# Reading a minibinder's interface with a response regulator

The starting design is a helical, 70-residue minibinder that rests two helices and their connecting loop against a response regulator transcription factor from Eubacteriales.

Target sequence, possibly a single domain: MRRHILTIGIRGCLLNTLENTAQKEQVQIISQSSMETAEWLLAHRRFAVVICDLELFLQRTPNFLNEIRQQPPYIIVIGNAGTKYDWRVEDDADLFLSYQTPLSKLWAIITSALSSRADD

Starting binder: MSEEEKERLRKIFSKLVVEFYAEMKRRGITLRSFDDAWDWMLDFIKERGLLDNKDYLEIIYELLEKAWNA

A model of the two together, with the target as the first chain:
């Protein structure tokens, strides 16, 4: 069974590179441009990893955590350096990174998260 | 979205669901549960550029579930 990663607001070269790397690892990227659709998907499908743009993550509804608390994904939020946000946002995700994070480091984190959430 | 637009999309996506089952059969894929079917459908509609629209996803999910339980 192929594992699925949900991306939210991740675009351009980063998304393309994630897609190419995921293909090699037998992982499917499900990409969304809106938080509303992403939250619907989370209610209707389990994901091992979620990678979300910070500005879209700030638009999440209170329902976001309720949708995932049964089998929570590893949640990575990626934003521009220096973006200000309420400290409480950090409680709703597992890791915050900048868009300057090297891809190899990002993928190593993703791979580790996928391994720790393997289904039996 | 209007009810007229929903009905138009249901007609289009009913055909997509038929194509989906035909493709699964051609590939020799046995769908073991509705959740399994939905996972494969997500891959199927990703290939067709249909993923990034909530209304599409909702209608496809509804039609796939209906076909699964028929």
């Amino acid at each position: 069974m192929r594992r699925h990663i949900l991306t939210i607001g991740i675009r351009g070269c980063l998304l393309n590179t994630l897609e190419n790397t995921a293909q090699k690892e037998q992982v499917q990227i499900i990409s969304q441009s809106s938080m509303e659709t992403a939250e619907w998907l989370l209610a209707h499908r389990r994901f091992a990893v979620v990678i979300c743009d910070l500005e879209l993550f700030l638009q999440r509804t209170p329902n976001f955590l309720n949708e995932i608390r049964q089998q929570p994904p590893y949640i990575i939020v990626i934003g521009n350096a220096g973006t200000k946000y309420d400290w409480r946002v950090e409680d709703d995700a597992d890791l915050f990174l900048s868009y300057q994070t090297p891809l190899s480091k990002l993928w190593a984190i993703i791979t580790s998260a996928l391994s720790s959430r393997a289904d039996d | 979205m209007s009810e007229e637009e929903k009905e138009r999309l249901r007609k289009i996506f009913s055909k997509l669901v038929v194509e989906f089952y035909a493709e699964m059969k051609r590939r020799g894929i046995t769908l073991r549960s509705f959740d399994d079917a939905w996972d494969w459908m997500l891959d199927f509609i990703k290939e067709r550029g249909l993923l990034d629209n909530k209304d599409y996803l909702e209608i496809i999910y509804e039609l796939l579930e209906k076909a699964w339980n028929a």

Binder helix 2 faces the target's strands and its R2 and R45. The loop runs past target Q32 and S33, and helix 3 covers the target helix bearing W40. All structures and outcomes here are computed, not measured.

Each round makes one mutation in the parent, the best binder so far.

## The connecting loop and nearby helix 2

Round 1. Does L51->A, in the loop, make the binder less sticky?

Result: No, it is predicted to be stickier, and it becomes the parent. Alanine gives up leucine's contact with target I30 but keeps the backbone hydrogen bond to Q32. Binder L42 and K46 now touch target L41 and I29, suggesting that helix 2 settles differently.

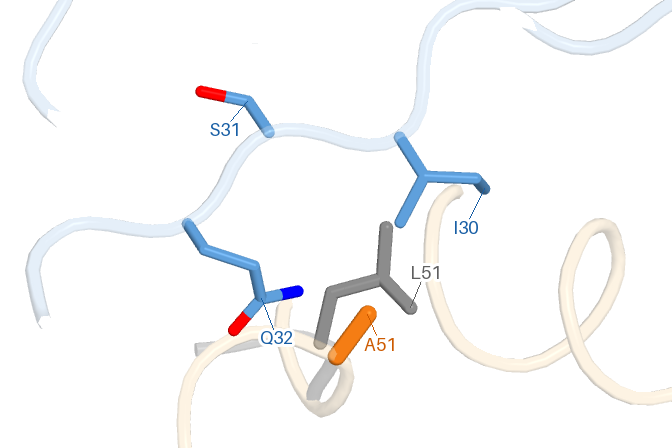
L51->A near target I30, S31 and Q32, with the old side chain gray, the new one orange and target residues blue. Only one of the repeated predictions is pictured each time, with dashes for its possible hydrogen bonds; only those that persist from model to model count as bonds in the text.

Round 2. True or false: K46->E, in helix 2, strengthens binding.

Result: False; predicted binding is essentially unchanged. A salt bridge with target E19 gives way to neighboring negative charges. A new hydrogen bond to the target's S31 backbone may offset the cost.

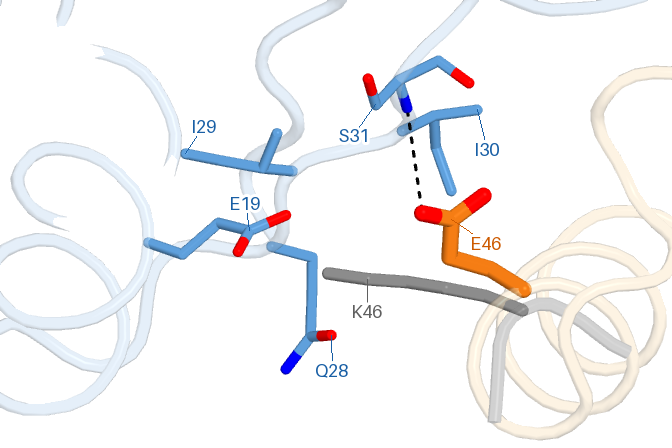
K46->E near target E19, I29, I30 and S31.

Round 3. Does D52->H, in the loop, improve affinity?

Result: No, predicted affinity drops sharply. Aspartate lies against target Q32 and S33, hydrogen-bonding to the latter's backbone and side chain. Histidine only grazes Q32 and T37, and binder A51 loses its backbone bond to target Q32.

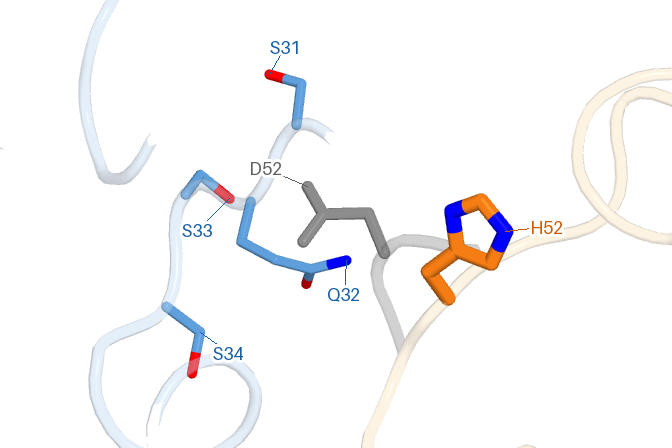
D52->H near target Q32, S33 and S34.

Round 4. Claim: D52->S binds better than the parent. Agree or disagree?

Result: Disagree; it is predicted to bind far worse. Serine hydrogen-bonds to target Q32, but the bonds to S33 disappear, as does binder A51's backbone bond. Being small and polar is apparently not enough.

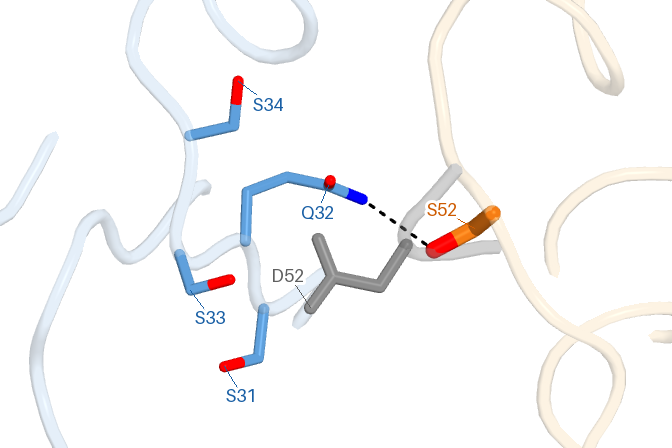
D52->S near target Q32, S33 and S34.

## Helix 2 and an outlying loop

Round 5. If you tried D39->S in helix 2, what would you anticipate?

Result: A predicted improvement, and S39 is carried forward. A hydrogen bond to target R45 replaces the salt bridge. A neutral hydroxyl is cheaper to strip of water than a carboxylate, which may explain the gain.

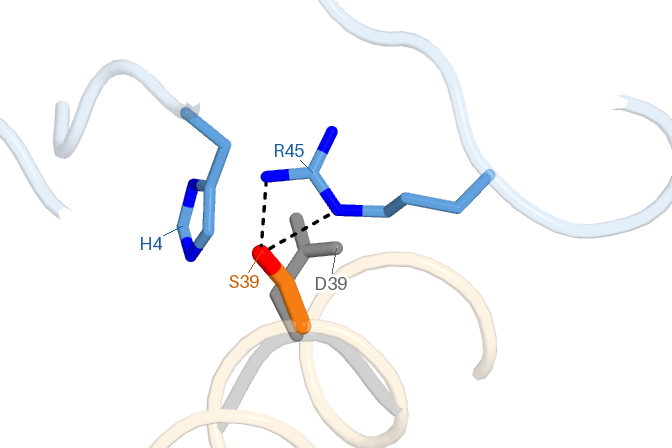
D39->S near target H4 and R45.

Round 6. With T30->V, does the binder become less sticky?

Result: No, it is modelled as about equally sticky. Neither residue makes lasting contact with the target from this loop position.

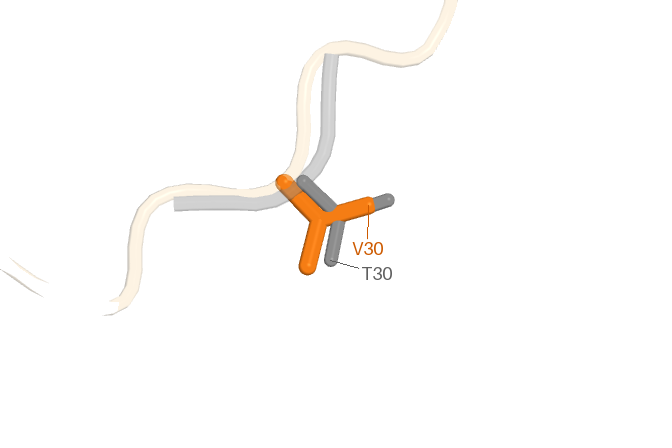
T30->V, with no target residue close enough to draw.

Round 7. True or false: S39->E strengthens binding.

Result: False; predicted binding gets weaker. Glutamate lies against target R45 and replaces serine's hydrogen bond with a salt bridge. Both acids trail serine, so this site seems to prefer a small, neutral partner despite the nearby positive charge.

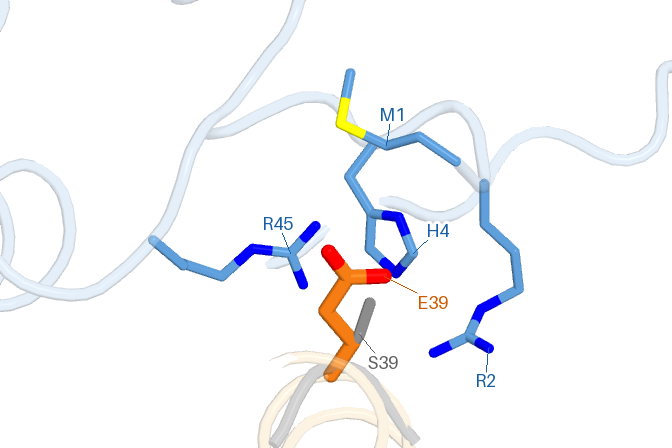
S39->E near target R2, H4 and R45.

Round 8. Can you tell whether D43->Y, in helix 2, improves affinity?

Result: Predicted affinity drops. Tyrosine still touches target Q28 but loses aspartate's salt bridge with R2 and hydrogen bond to H4. An uncharged ring seems a poor substitute for those polar links.

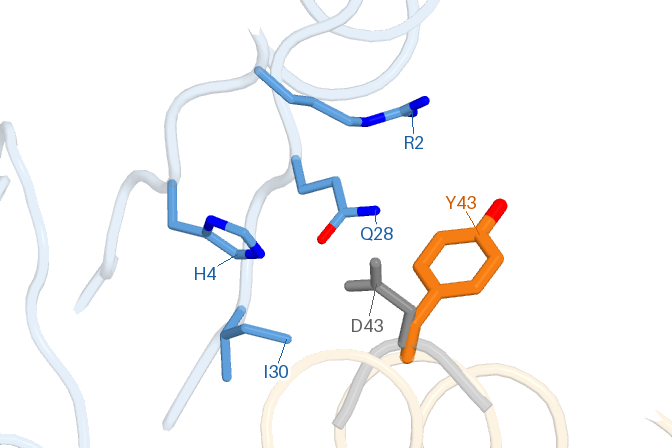
D43->Y near target R2, H4 and Q28.

## Helix 3 and its neighbors

Round 9. Claim: K54->S, in helix 3, makes a better binder. Agree or disagree?

Result: Disagree; computed binding is far worse. Lysine stretches along target E36, T37 and W40 and pairs its charge with E36. Short, neutral serine retains only T37, and a new backbone hydrogen bond there does not compensate.

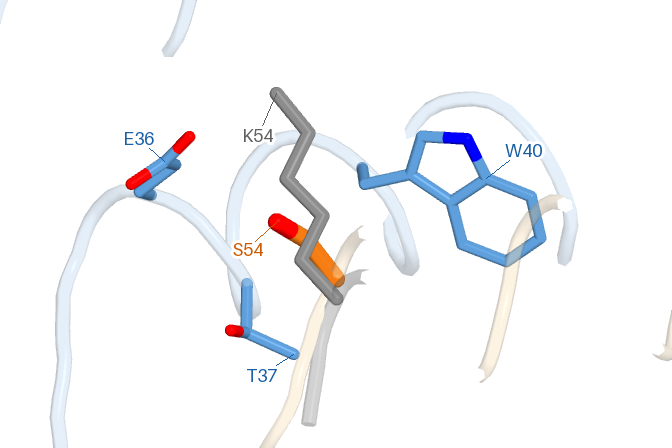
K54->S near target E36, T37 and W40.

Round 10. What would you expect from D52->T in the loop?

Result: A predicted decline. Threonine merely brushes target Q32 and makes none of aspartate's bonds to S33. Binder A51's backbone bond is again lost, suggesting that aspartate helps position the loop.

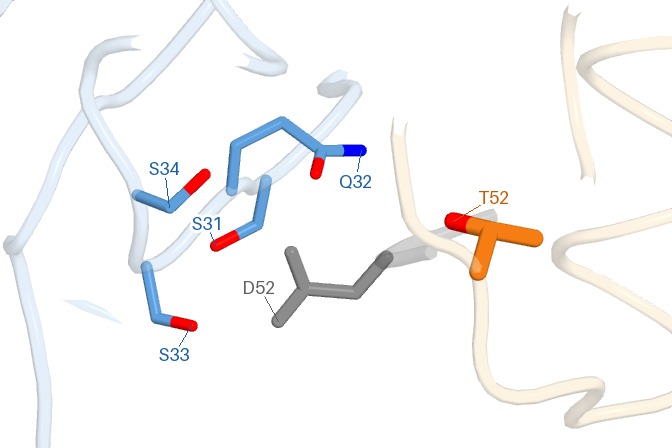
D52->T near target Q32, S33 and S34.

Round 11. Does L57->K, in helix 3, make the binder less sticky?

Result: Yes, it is predicted to be much less sticky. Leucine nestles against target W40 and L41. The variant cannot be placed reliably, so its contacts are unknown, but burying a charge on this hydrophobic patch is probably costly.

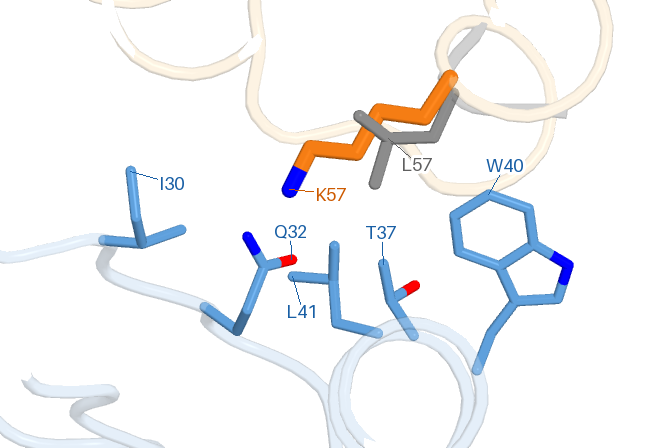
L57->K overlaid on the parent's pose, near target T37, W40 and L41.

Round 12. True or false: L42->T, in helix 2, strengthens binding.

Result: True, predicted binding improves, and this variant becomes the parent. Threonine loses leucine's contact with target L41 but stays against R45 and adds a hydrogen bond to it. Binder S39 also gains a hydrogen bond to target R2, and binder D43 settles against target H4. This richer polar network plausibly accounts for the gain.

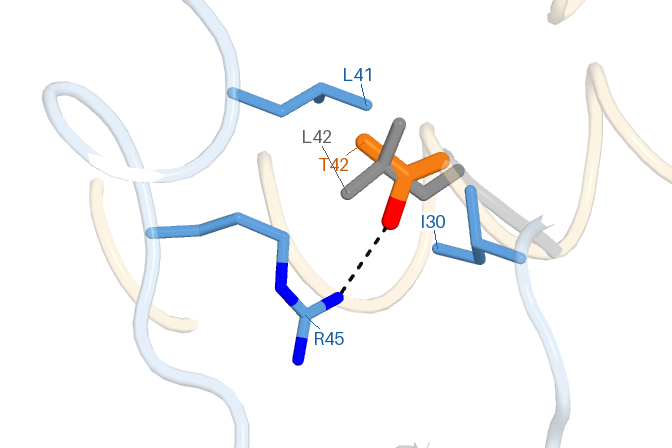
L42->T near target I30, L41 and R45.

Round 13. Does K54->R improve affinity?

Result: No, predicted affinity is steady. Arginine preserves the salt bridge with target E36 and the contacts with T37 and W40. Either long, positive side chain appears to serve.

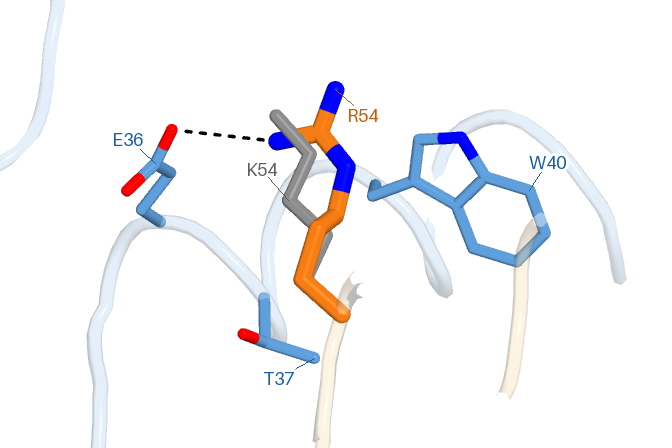
K54->R near target E36, T37 and W40.

Round 14. Claim: E58->L, in helix 3, binds better than the parent. Agree or disagree?

Result: Disagree; it is predicted to bind far worse. Glutamate touches target W40 and hydrogen-bonds to it, presumably at the ring NH. Leucine's side chain cannot accept that bond, a possible cause, though the variant yields no trustworthy bound arrangement to inspect.

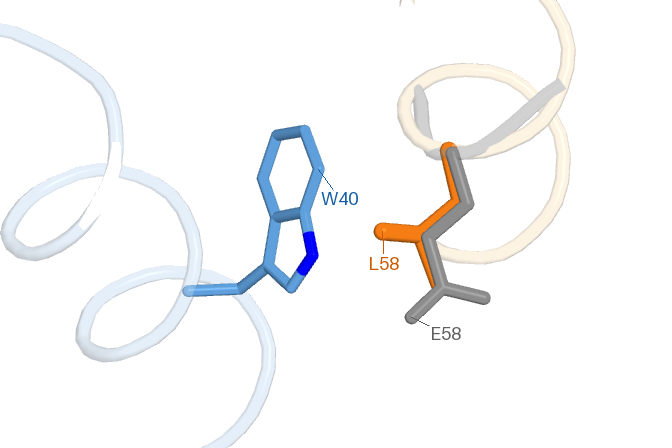
E58->L overlaid on the parent's pose, near target W40.

## Along the loop and into helix 3

Round 15. If you tried A51->H, what outcome would you anticipate?

Result: Essentially no predicted change. Histidine keeps the backbone bond to target Q32 and adds contact and a hydrogen bond with S31, while binder K46 loses its packing against target I29. Since histidine matches alanine, size alone cannot explain leucine's poorer showing.

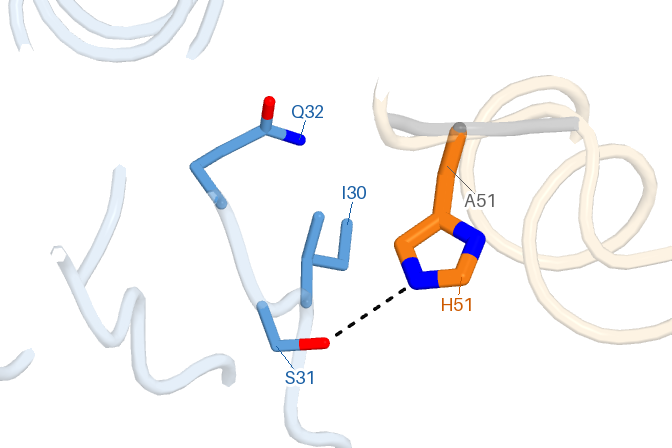
A51->H near target I30, S31 and Q32.

Round 16. With D52->E, does the binder become less sticky?

Result: Yes, it is modelled as less sticky. Glutamate hydrogen-bonds to target Q32 instead of S33, and binder A51's backbone bond goes too. The charge is unchanged, so aspartate's shorter reach seems to matter.

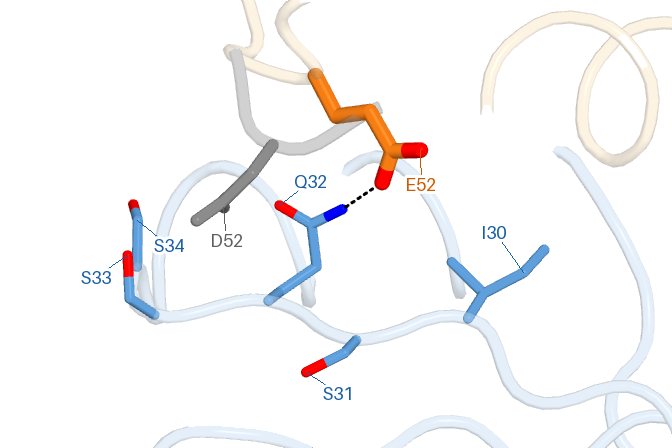
D52->E near target Q32, S33 and S34.

Round 17. True or false: E58->P strengthens binding.

Result: False; predicted binding gets far weaker, and the variant's placement is uncertain. Like leucine, proline cannot supply glutamate's side-chain hydrogen bond to target W40, and it may also distort helix 3.

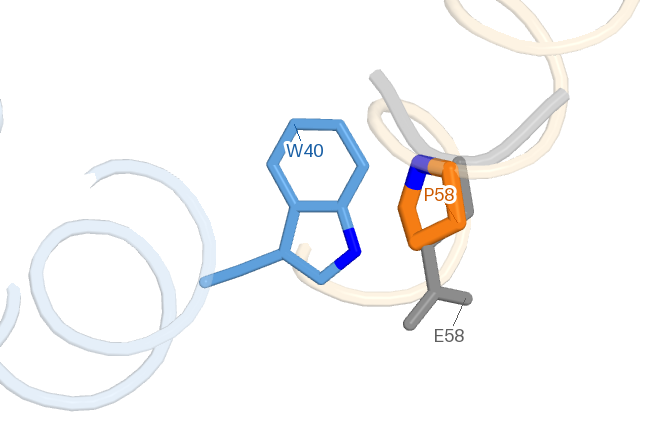
E58->P overlaid on the parent's pose, near target W40.

## The whole interface

The best design carries L51->A + D39->S + L42->T. It is predicted to bind far better than the start, with a confidently modelled interface.

Final binder: MSEEEKERLRKIFSKLVVEFYAEMKRRGITLRSFDDAWSWMTDFIKERGLADNKDYLEIIYELLEKAWNA

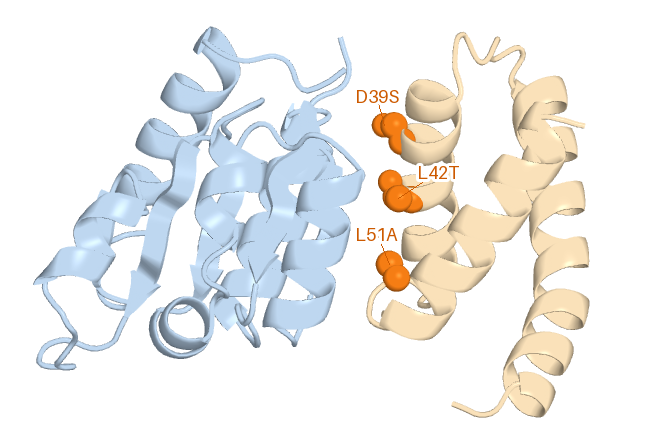
The final complex, with the target pale blue, the binder pale orange and side chains that differ from the start as orange spheres.

On binder helix 3, the predictions favor a long, positive residue at 54 for target E36, hydrophobic leucine at 57 for target W40 and L41, and glutamate at 58 to hydrogen-bond with that tryptophan. Binder W38 and Y61 also touch it, though neither is tested.

In the loop, they favor aspartate at 52, bonded to target S33, over histidine, serine, threonine or even glutamate. Position 51 bonds through its backbone and accepts alanine or histidine.

On helix 2, they favor small hydroxyl side chains at 39 and 42 beside target R45, and aspartate at 43 for target R2 and H4. Position 46 tolerates charge reversal, so a visible salt bridge is not always needed.

The predictions argue against an acid at binder position 39, tyrosine at 43, a short neutral residue at 54, a positive charge at 57, and leucine or proline at 58.